# Recognition of a thioredoxin-like protein by a nanobody

The target is a thioredoxin-like fold domain-containing protein from Candidatus Micrarchaeota.

Target sequence: MDPIFIEVITSPNCPHSPKALKVAREIITKCKFPVILQESSIITEEGQIRAYEFNVDSTPAILINGRVAFVGVPTADELRNAVMEVKEKEEDRNTYFF

Starting nanobody, numbered sequentially along the chain: QVQLQESGGGLEQAGDSLRLSCAASGLTSSKYLMGWFRQAPGKEREFVAYINTELDFTYYTNSVKGRFTISRDNAKNTVYLQMNSLKPEDTAVYYCARIVPRPGSTRPGLKYYWGQGTQVTVSS

The predicted pose of the binder on its target:
């Protein structure tokens, strides 16, 4: 089964960026399937490129499998629900066998 | 850009240990997630393990928990897979991979950068 990829795009002077990352860490420790978490800070060239590629112009932003799911800080339940929706769609694709 | 090279595969007997290495080049940040996948003959490639030392988080697929340990040397941009108590079921080509979400695609925005693979064969 492919992992679910969560990316949090952050900035160093944003007081909400650490909160978004904390929420992401909390929900992934409870998942019973592979979840990859990455922080992409716009202080780095790579983080700037990531923000540009996804048209992210406000931090924090949370991407799930390369799609913006939230701008700002979701609740843990909101993030978990969004992750579970993506997981269900991925399982439908991954179970396409005859 | 990113190039991944696995090494350390070989022929082992059940109960033996083996350490795989994945050296990455072309990375500009140590924060890129790299992990291990494997593909046994006639089976689909499956996720084995990953590590994110900055978030103090690891994942192991159930069949390897307690036997395999993933680690990372950020100074060398190298990820290791220590494989203890090997079983014949662990026989596969082991791939190091970097996973990058990208906008729009046939998979929901994920792109995989694969190494060439290293063969691990475990005989009983």

All structures and binding effects described here are computed predictions, not experimental measurements.

## CDR3 and the target's amino-terminal region

In the first round, Y112L is predicted to impair binding severely. Tyr112, in the binder's CDR3, only grazes target Asp2 and Pro3, yet with leucine no reliable pose emerges. Such light contact does not explain the loss. The starting design remains the parent, which only an improved variant replaces.

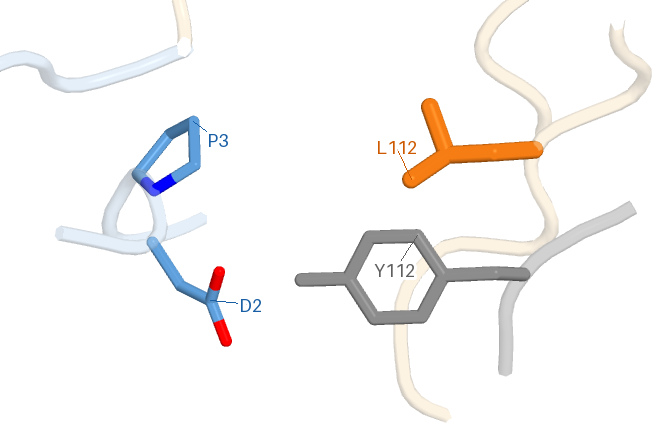
Y112L beside target Asp2 and Pro3, with the old side chain gray, the new one orange and target residues blue. In every panel, a dashed line is a polar contact in that particular model; the discussion ignores those that don't recur across predictions.

L55E+Y112L is also predicted to impair binding greatly. The parent's Leu55, in CDR2, rests against target Leu37, while the variant cannot be placed with confidence. A carboxylate is a poor partner for leucine, but Y112L alone could account for the result.

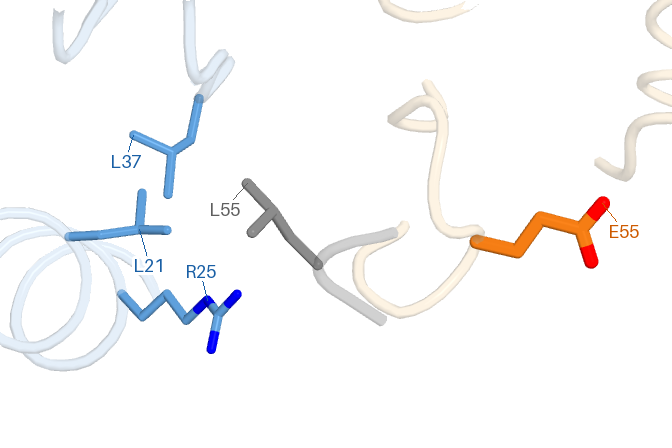
L55E, overlaid on the parent's pose, with target Leu21, Arg25 and Leu37.

P101N leaves predicted binding essentially unchanged and is not retained. The new CDR3 asparagine keeps proline's contact with target Phe5 and adds hydrogen bonds to Glu7, Arg50 and the backbone of Asn65 and Gly66. These may only repay the cost of removing water from the polar groups.

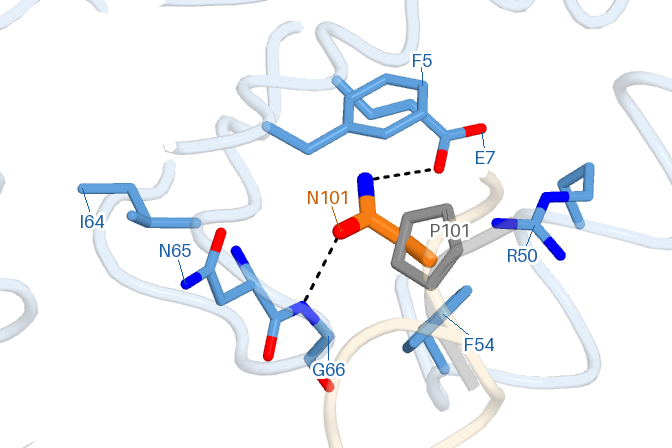
P101N among target Phe5, Glu7, Arg50, Asn65 and Gly66.

## The target strand around Ile36

For Y50D, the prediction is a large impairment of binding. Tyr50 of CDR2 lies across target Val35 and Ile36 and hydrogen-bonds to the Val35 backbone. Aspartate, which yields no dependable pose, is probably too short and too polar to cover this stretch of strand.

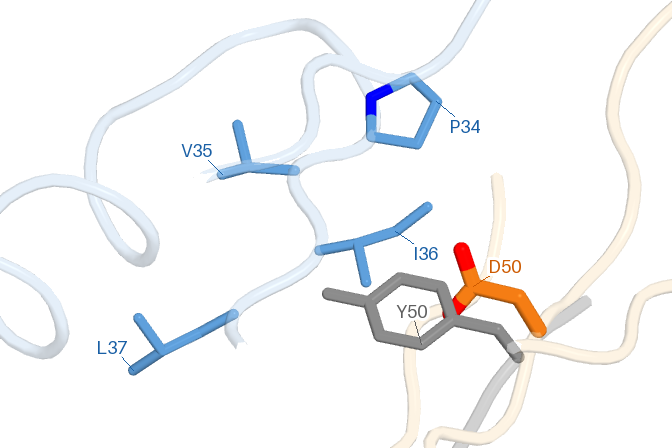
Y50D beside target Pro34, Val35, Ile36 and Leu37.

I99W is predicted to impair binding. Ile99 of CDR3 meets target Ile36 in a compact aliphatic contact, whereas tryptophan leaves the binding mode uncertain. Its ring system may be too bulky for the site.

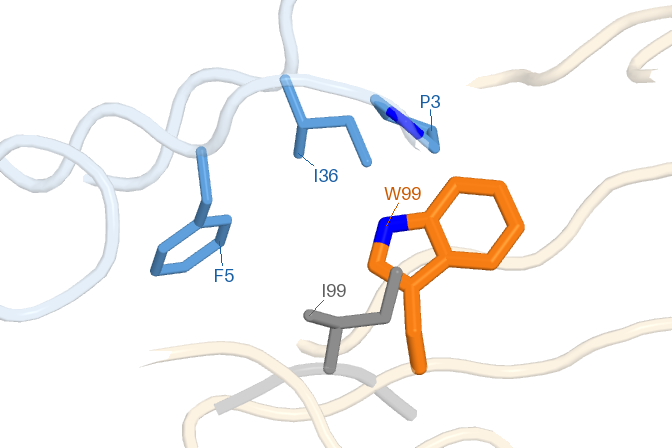
I99W with target Pro3, Phe5 and Ile36.

The next round, I99D+Y112G, is predicted to impair binding sharply, and no convincing complex forms. Target Ile36 loses a hydrophobic partner to a charged residue, and the tyrosine near target Asp2 and Pro3 disappears. Either mutation could be responsible.

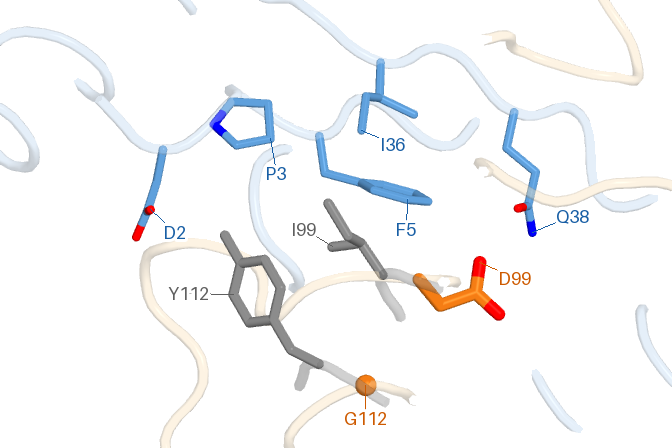
I99D+Y112G, overlaid on the parent's pose, with target Asp2, Pro3, Phe5 and Ile36.

## CDR2 between helix and strand

F57L+K111E is predicted to improve binding greatly and becomes the parent. In CDR2, Phe57 leans on the target helix at Ile28 and Thr29, whereas Leu57 engages Leu37 on the strand. CDR3 position 111 has no lasting target contact as either lysine or glutamate. A better aliphatic fit at position 57 is a plausible cause, but an indirect effect of the charge reversal cannot be excluded.

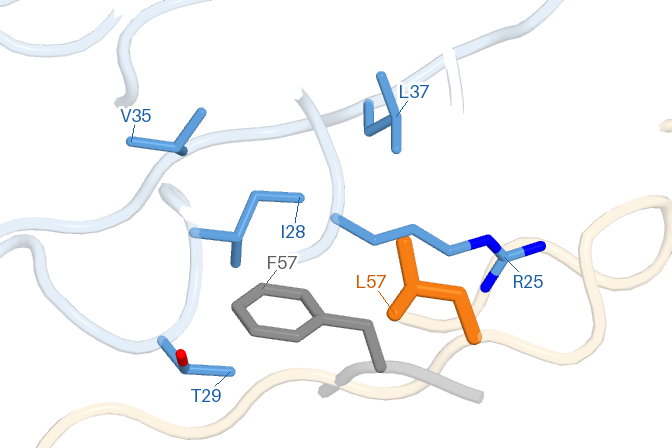
F57L among target Ile28, Thr29 and Leu37.

Against this new parent, Y50V+P108R is predicted to impair binding strongly. The parent's Tyr50 hydrogen-bonds to the target backbone at Val35 and Leu37; valine cannot, and touches Pro34 in a shifted pose. In CDR3, Arg108 trades proline's contact with target Gly66 for salt bridges to Asp2 and Glu90, while binder Lys31 loses its bridge to target Glu46. The new ion pairs apparently do not compensate for the lost hold on the strand.

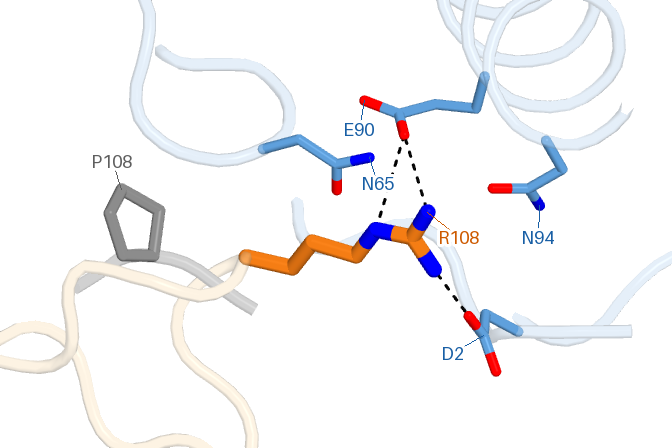
P108R, with the parent overlaid on the new pose, near target Asp2, Asn65 and Glu90.

L57A+Y59R brings a large predicted impairment and no trustworthy pose. Alanine trims away the side chain that meets target Leu37. Arginine replaces a CDR2 tyrosine that contacts target Ile28 and Pro34 and hydrogen-bonds to the Phe33 backbone. Both mutations probably reduce nonpolar coverage, though their effects cannot be separated.

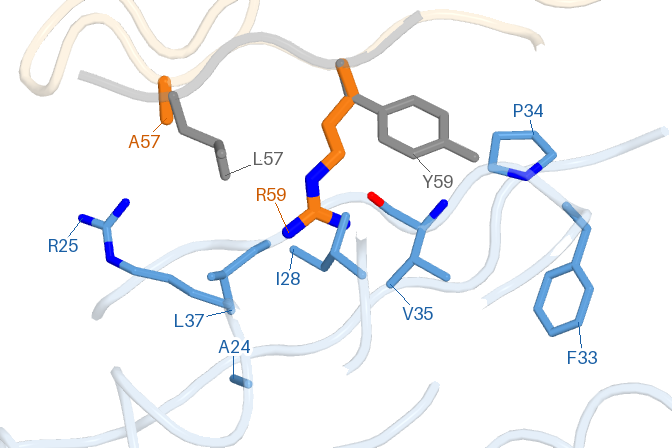
L57A+Y59R, overlaid on the parent's pose, with target Ile28, Phe33, Pro34 and Leu37.

## The Asn65 loop and the neighbouring strands

G109A is predicted to improve binding and is carried forward. Gly109 of CDR3 has no persistent target contact, but alanine reaches Asn65 in a target loop. Binder Arg107 also gains a salt bridge to target Glu90, while binder Lys31 and Pro108 let go of target Glu46 and Gly66, respectively. The added methyl group may fill a small gap, stiffen CDR3, or both.

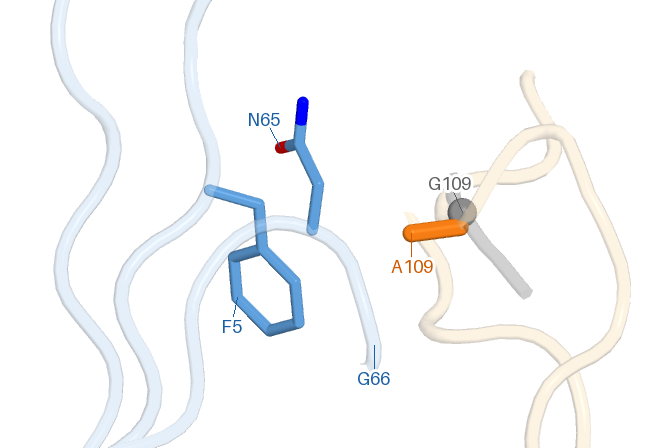
G109A beside target Phe5, Asn65 and Gly66.

With Y50F+L55S, predicted binding is heavily impaired and the pose becomes uncertain. Phenylalanine keeps the ring of binder Tyr50 but lacks a hydroxyl to offer the target backbone. Serine replaces a leucine that lies against target Leu37 and Gln38 and whose backbone bonds to Arg25. The loss therefore cannot be assigned to the hydroxyl alone.

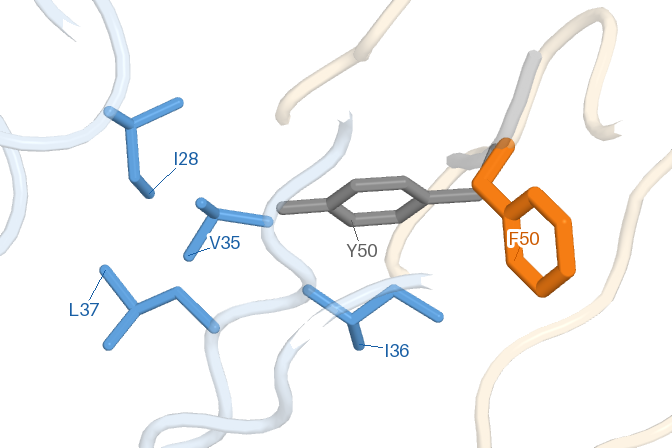
Y50F, overlaid on the parent's pose, with target Val35, Ile36 and Leu37.

Y50V by itself is predicted to impair binding severely. Valine is hydrophobic, but it offers the target strand neither tyrosine's broad face nor its hydrogen bonding, and no reliable pose results. This suggests that the same mutation could account for the earlier loss with Y50V+P108R.

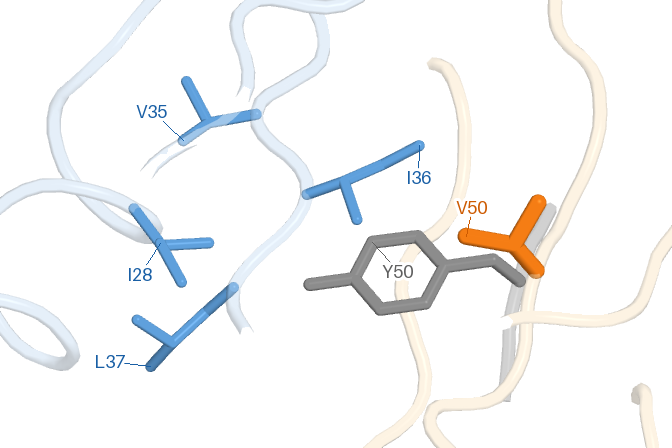
Y50V, overlaid on the parent's pose, with target Ile28, Val35, Ile36 and Leu37.

The CDR3 pair I99F+G104S is predicted to impair binding. Phenylalanine preserves isoleucine's contact with target Ile36, while Ser104 exchanges glycine's backbone hydrogen bond to Glu53, on a target helix, for contact with Phe54. Crowding at position 99 would agree with the tryptophan result, but the lost hydrogen bond could matter as much.

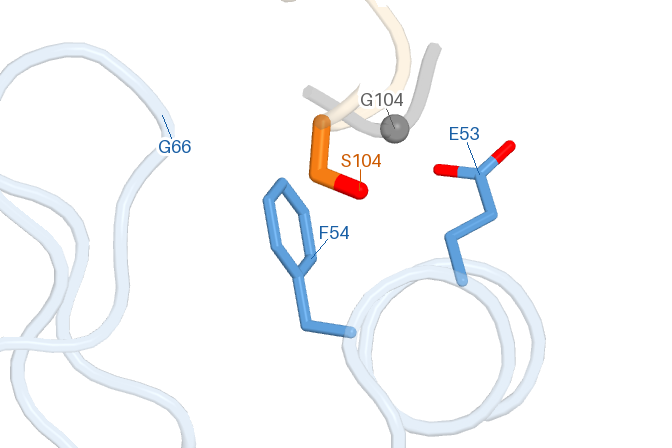
G104S near target Glu53, Phe54 and Gly66.

A large impairment of binding is predicted for Y50L+L110M, which has no well-defined placement on the target. Leucine cannot reproduce the hydrogen bonding of binder Tyr50, and methionine replaces a CDR3 leucine seated against target Phe5. Earlier rounds point toward position 50, leaving the effect of L110M unknown.

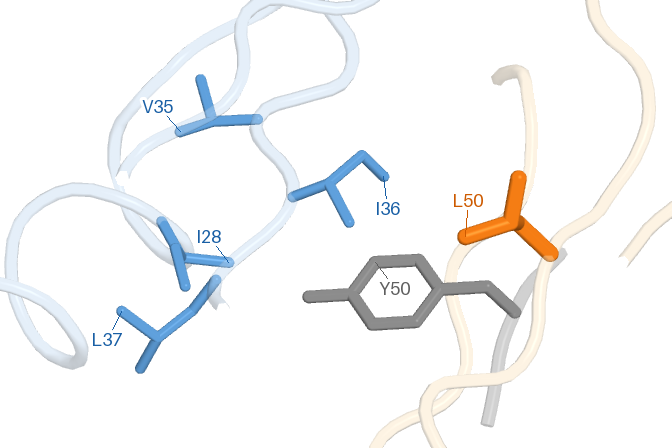
Y50L facing target Val35, Ile36 and Leu37.

N52Y, in CDR2, is predicted to impair binding. Like asparagine, the tyrosine hydrogen-bonds to the backbone of target Leu37, and it adds contact with Ile36. However, the pose shifts, and binder Tyr50 leaves target Val35 and bonds to the Met1 backbone. The larger residue seems to gain its contact by displacing a neighbour.

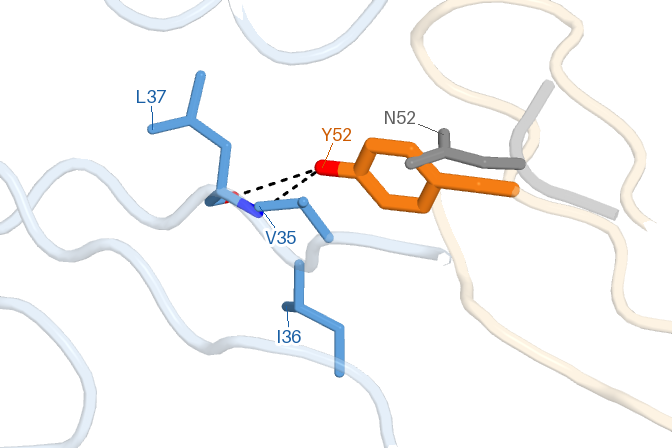
N52Y, with the parent overlaid on the new pose, beside target Val35, Ile36 and Leu37.

L55Q+R107Y is predicted to impair binding greatly. Binder Gln55 keeps none of leucine's steady contacts with target Arg25, Leu37 and Gln38. In CDR3, Tyr107 replaces a like-charge approach to target Arg93 with a hydrogen bond but gives up the salt bridge to Glu90. The pose moves and binder Tyr50 loses its hydrogen bonds to the strand, which probably outweighs any relief from repulsion.

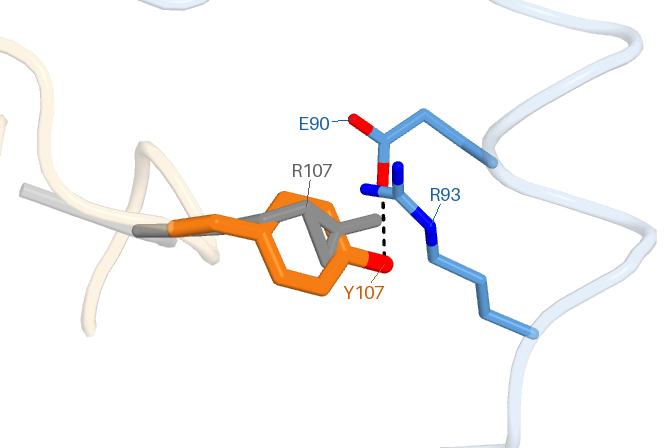
R107Y with target Glu90 and Arg93.

## The surface from Phe5 to Ile28

For P101Q, binding is predicted to be strongly impaired. Glutamine retains proline's contact with target Phe5 and adds a hydrogen bond to Glu7, so the contacts do not explain the loss. Asparagine is tolerated here in an earlier parent, which argues against a strict need for proline.

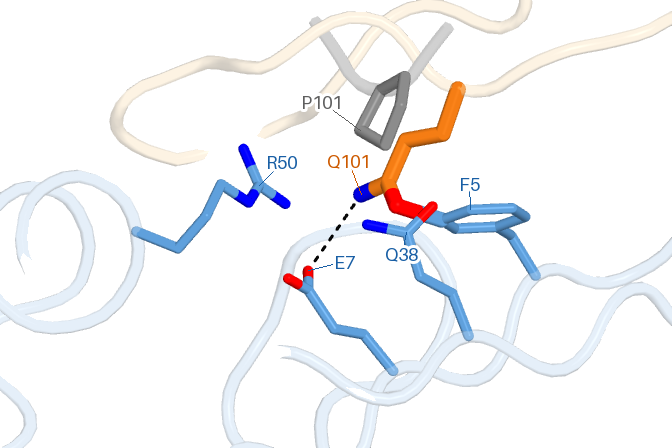
P101Q among target Phe5, Glu7, Gln38 and Arg50.

Y50W+L55K is predicted to impair binding sharply, leaving no credible pose. Tryptophan changes the size and hydrogen-bonding geometry of the ring facing the target strand, and lysine puts a charge where leucine meets target Leu37. Either could disturb the fit.

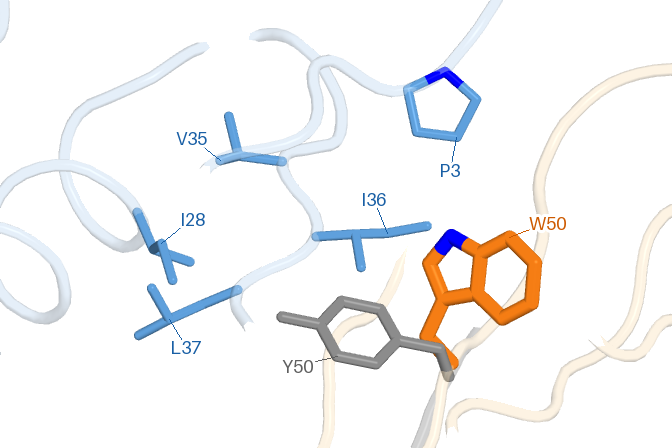
Y50W, overlaid on the parent's pose, with target Pro3, Val35, Ile36 and Leu37.

L33M+Y59I is predicted to improve binding, and both mutations are kept. Leu33 of CDR1 only brushes target Ile36, Leu37 and Gln38, whereas the longer methionine settles against Phe5 and Gln38. Binder Ile59 keeps tyrosine's contact with target Ile28 but not those with Phe33 and Pro34. Framework Phe47 gains target Ile36, and binder Tyr50 releases Val35 while still bonding to Leu37. Closer nonpolar packing may outweigh the lost hydrogen bonds, although neither mutation can be credited alone.

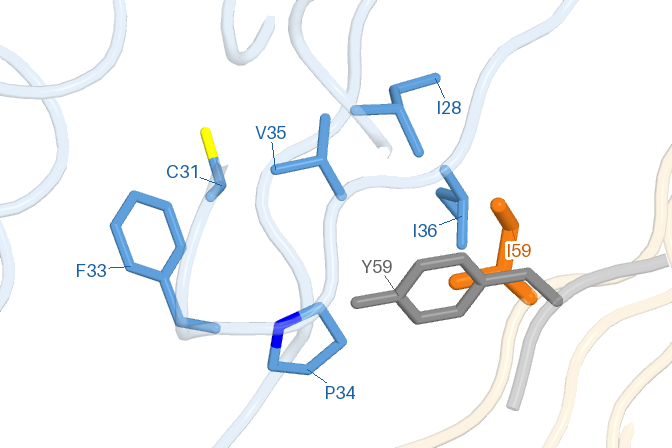
Y59I with target Ile28, Phe33 and Pro34.

## The interface as a whole

The best design is L33M+F57L+Y59I+G109A+K111E, which has a confidently modelled interface and is predicted to bind far better than the starting nanobody.

Final sequence: QVQLQESGGGLEQAGDSLRLSCAASGLTSSKYMMGWFRQAPGKEREFVAYINTELDLTIYTNSVKGRFTISRDNAKNTVYLQMNSLKPEDTAVYYCARIVPRPGSTRPALEYYWGQGTQVTVSS

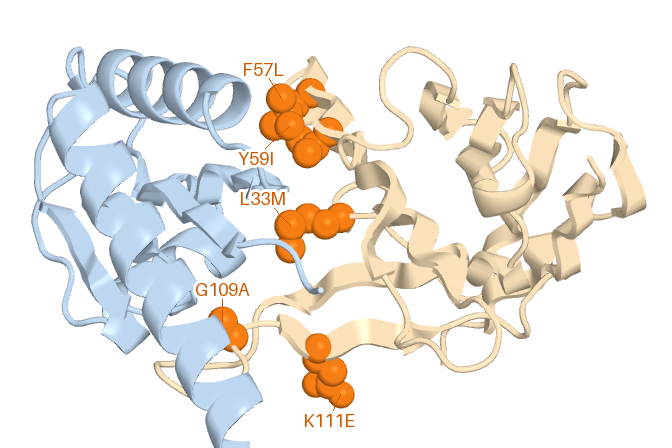
The final complex, with the target pale blue, the binder pale orange and side chains that differ from the start as orange spheres.

The predictions favor a binder that covers the hydrophobic target strand at Ile36 and Leu37 while hydrogen-bonding to its backbone. Binder Tyr50 does both, and every variant that replaces it fares much worse. Beside it, the compact Asn52 is preferred to tyrosine, and Ile99 to the bulkier tryptophan.

Around this core, the favored designs carry aliphatic side chains: Leu55 and Leu57 against target Leu37, Ile59 against Ile28, and Met33, Pro101 and Leu110 around Phe5. Framework Phe37 and Phe47 cover target Pro3. Alanine suits binder position 109, and Tyr112 is worth keeping despite its light contact. The evidence for positions 33, 55, 57, 59 and 110, and for Glu111, comes only from paired mutations.

The predictions disfavor charged or oversized replacements along the strand, as well as changes that pull binder Tyr50 away from it. An added hydrogen bond or salt bridge is not, by itself, a reason to expect tighter binding to this target.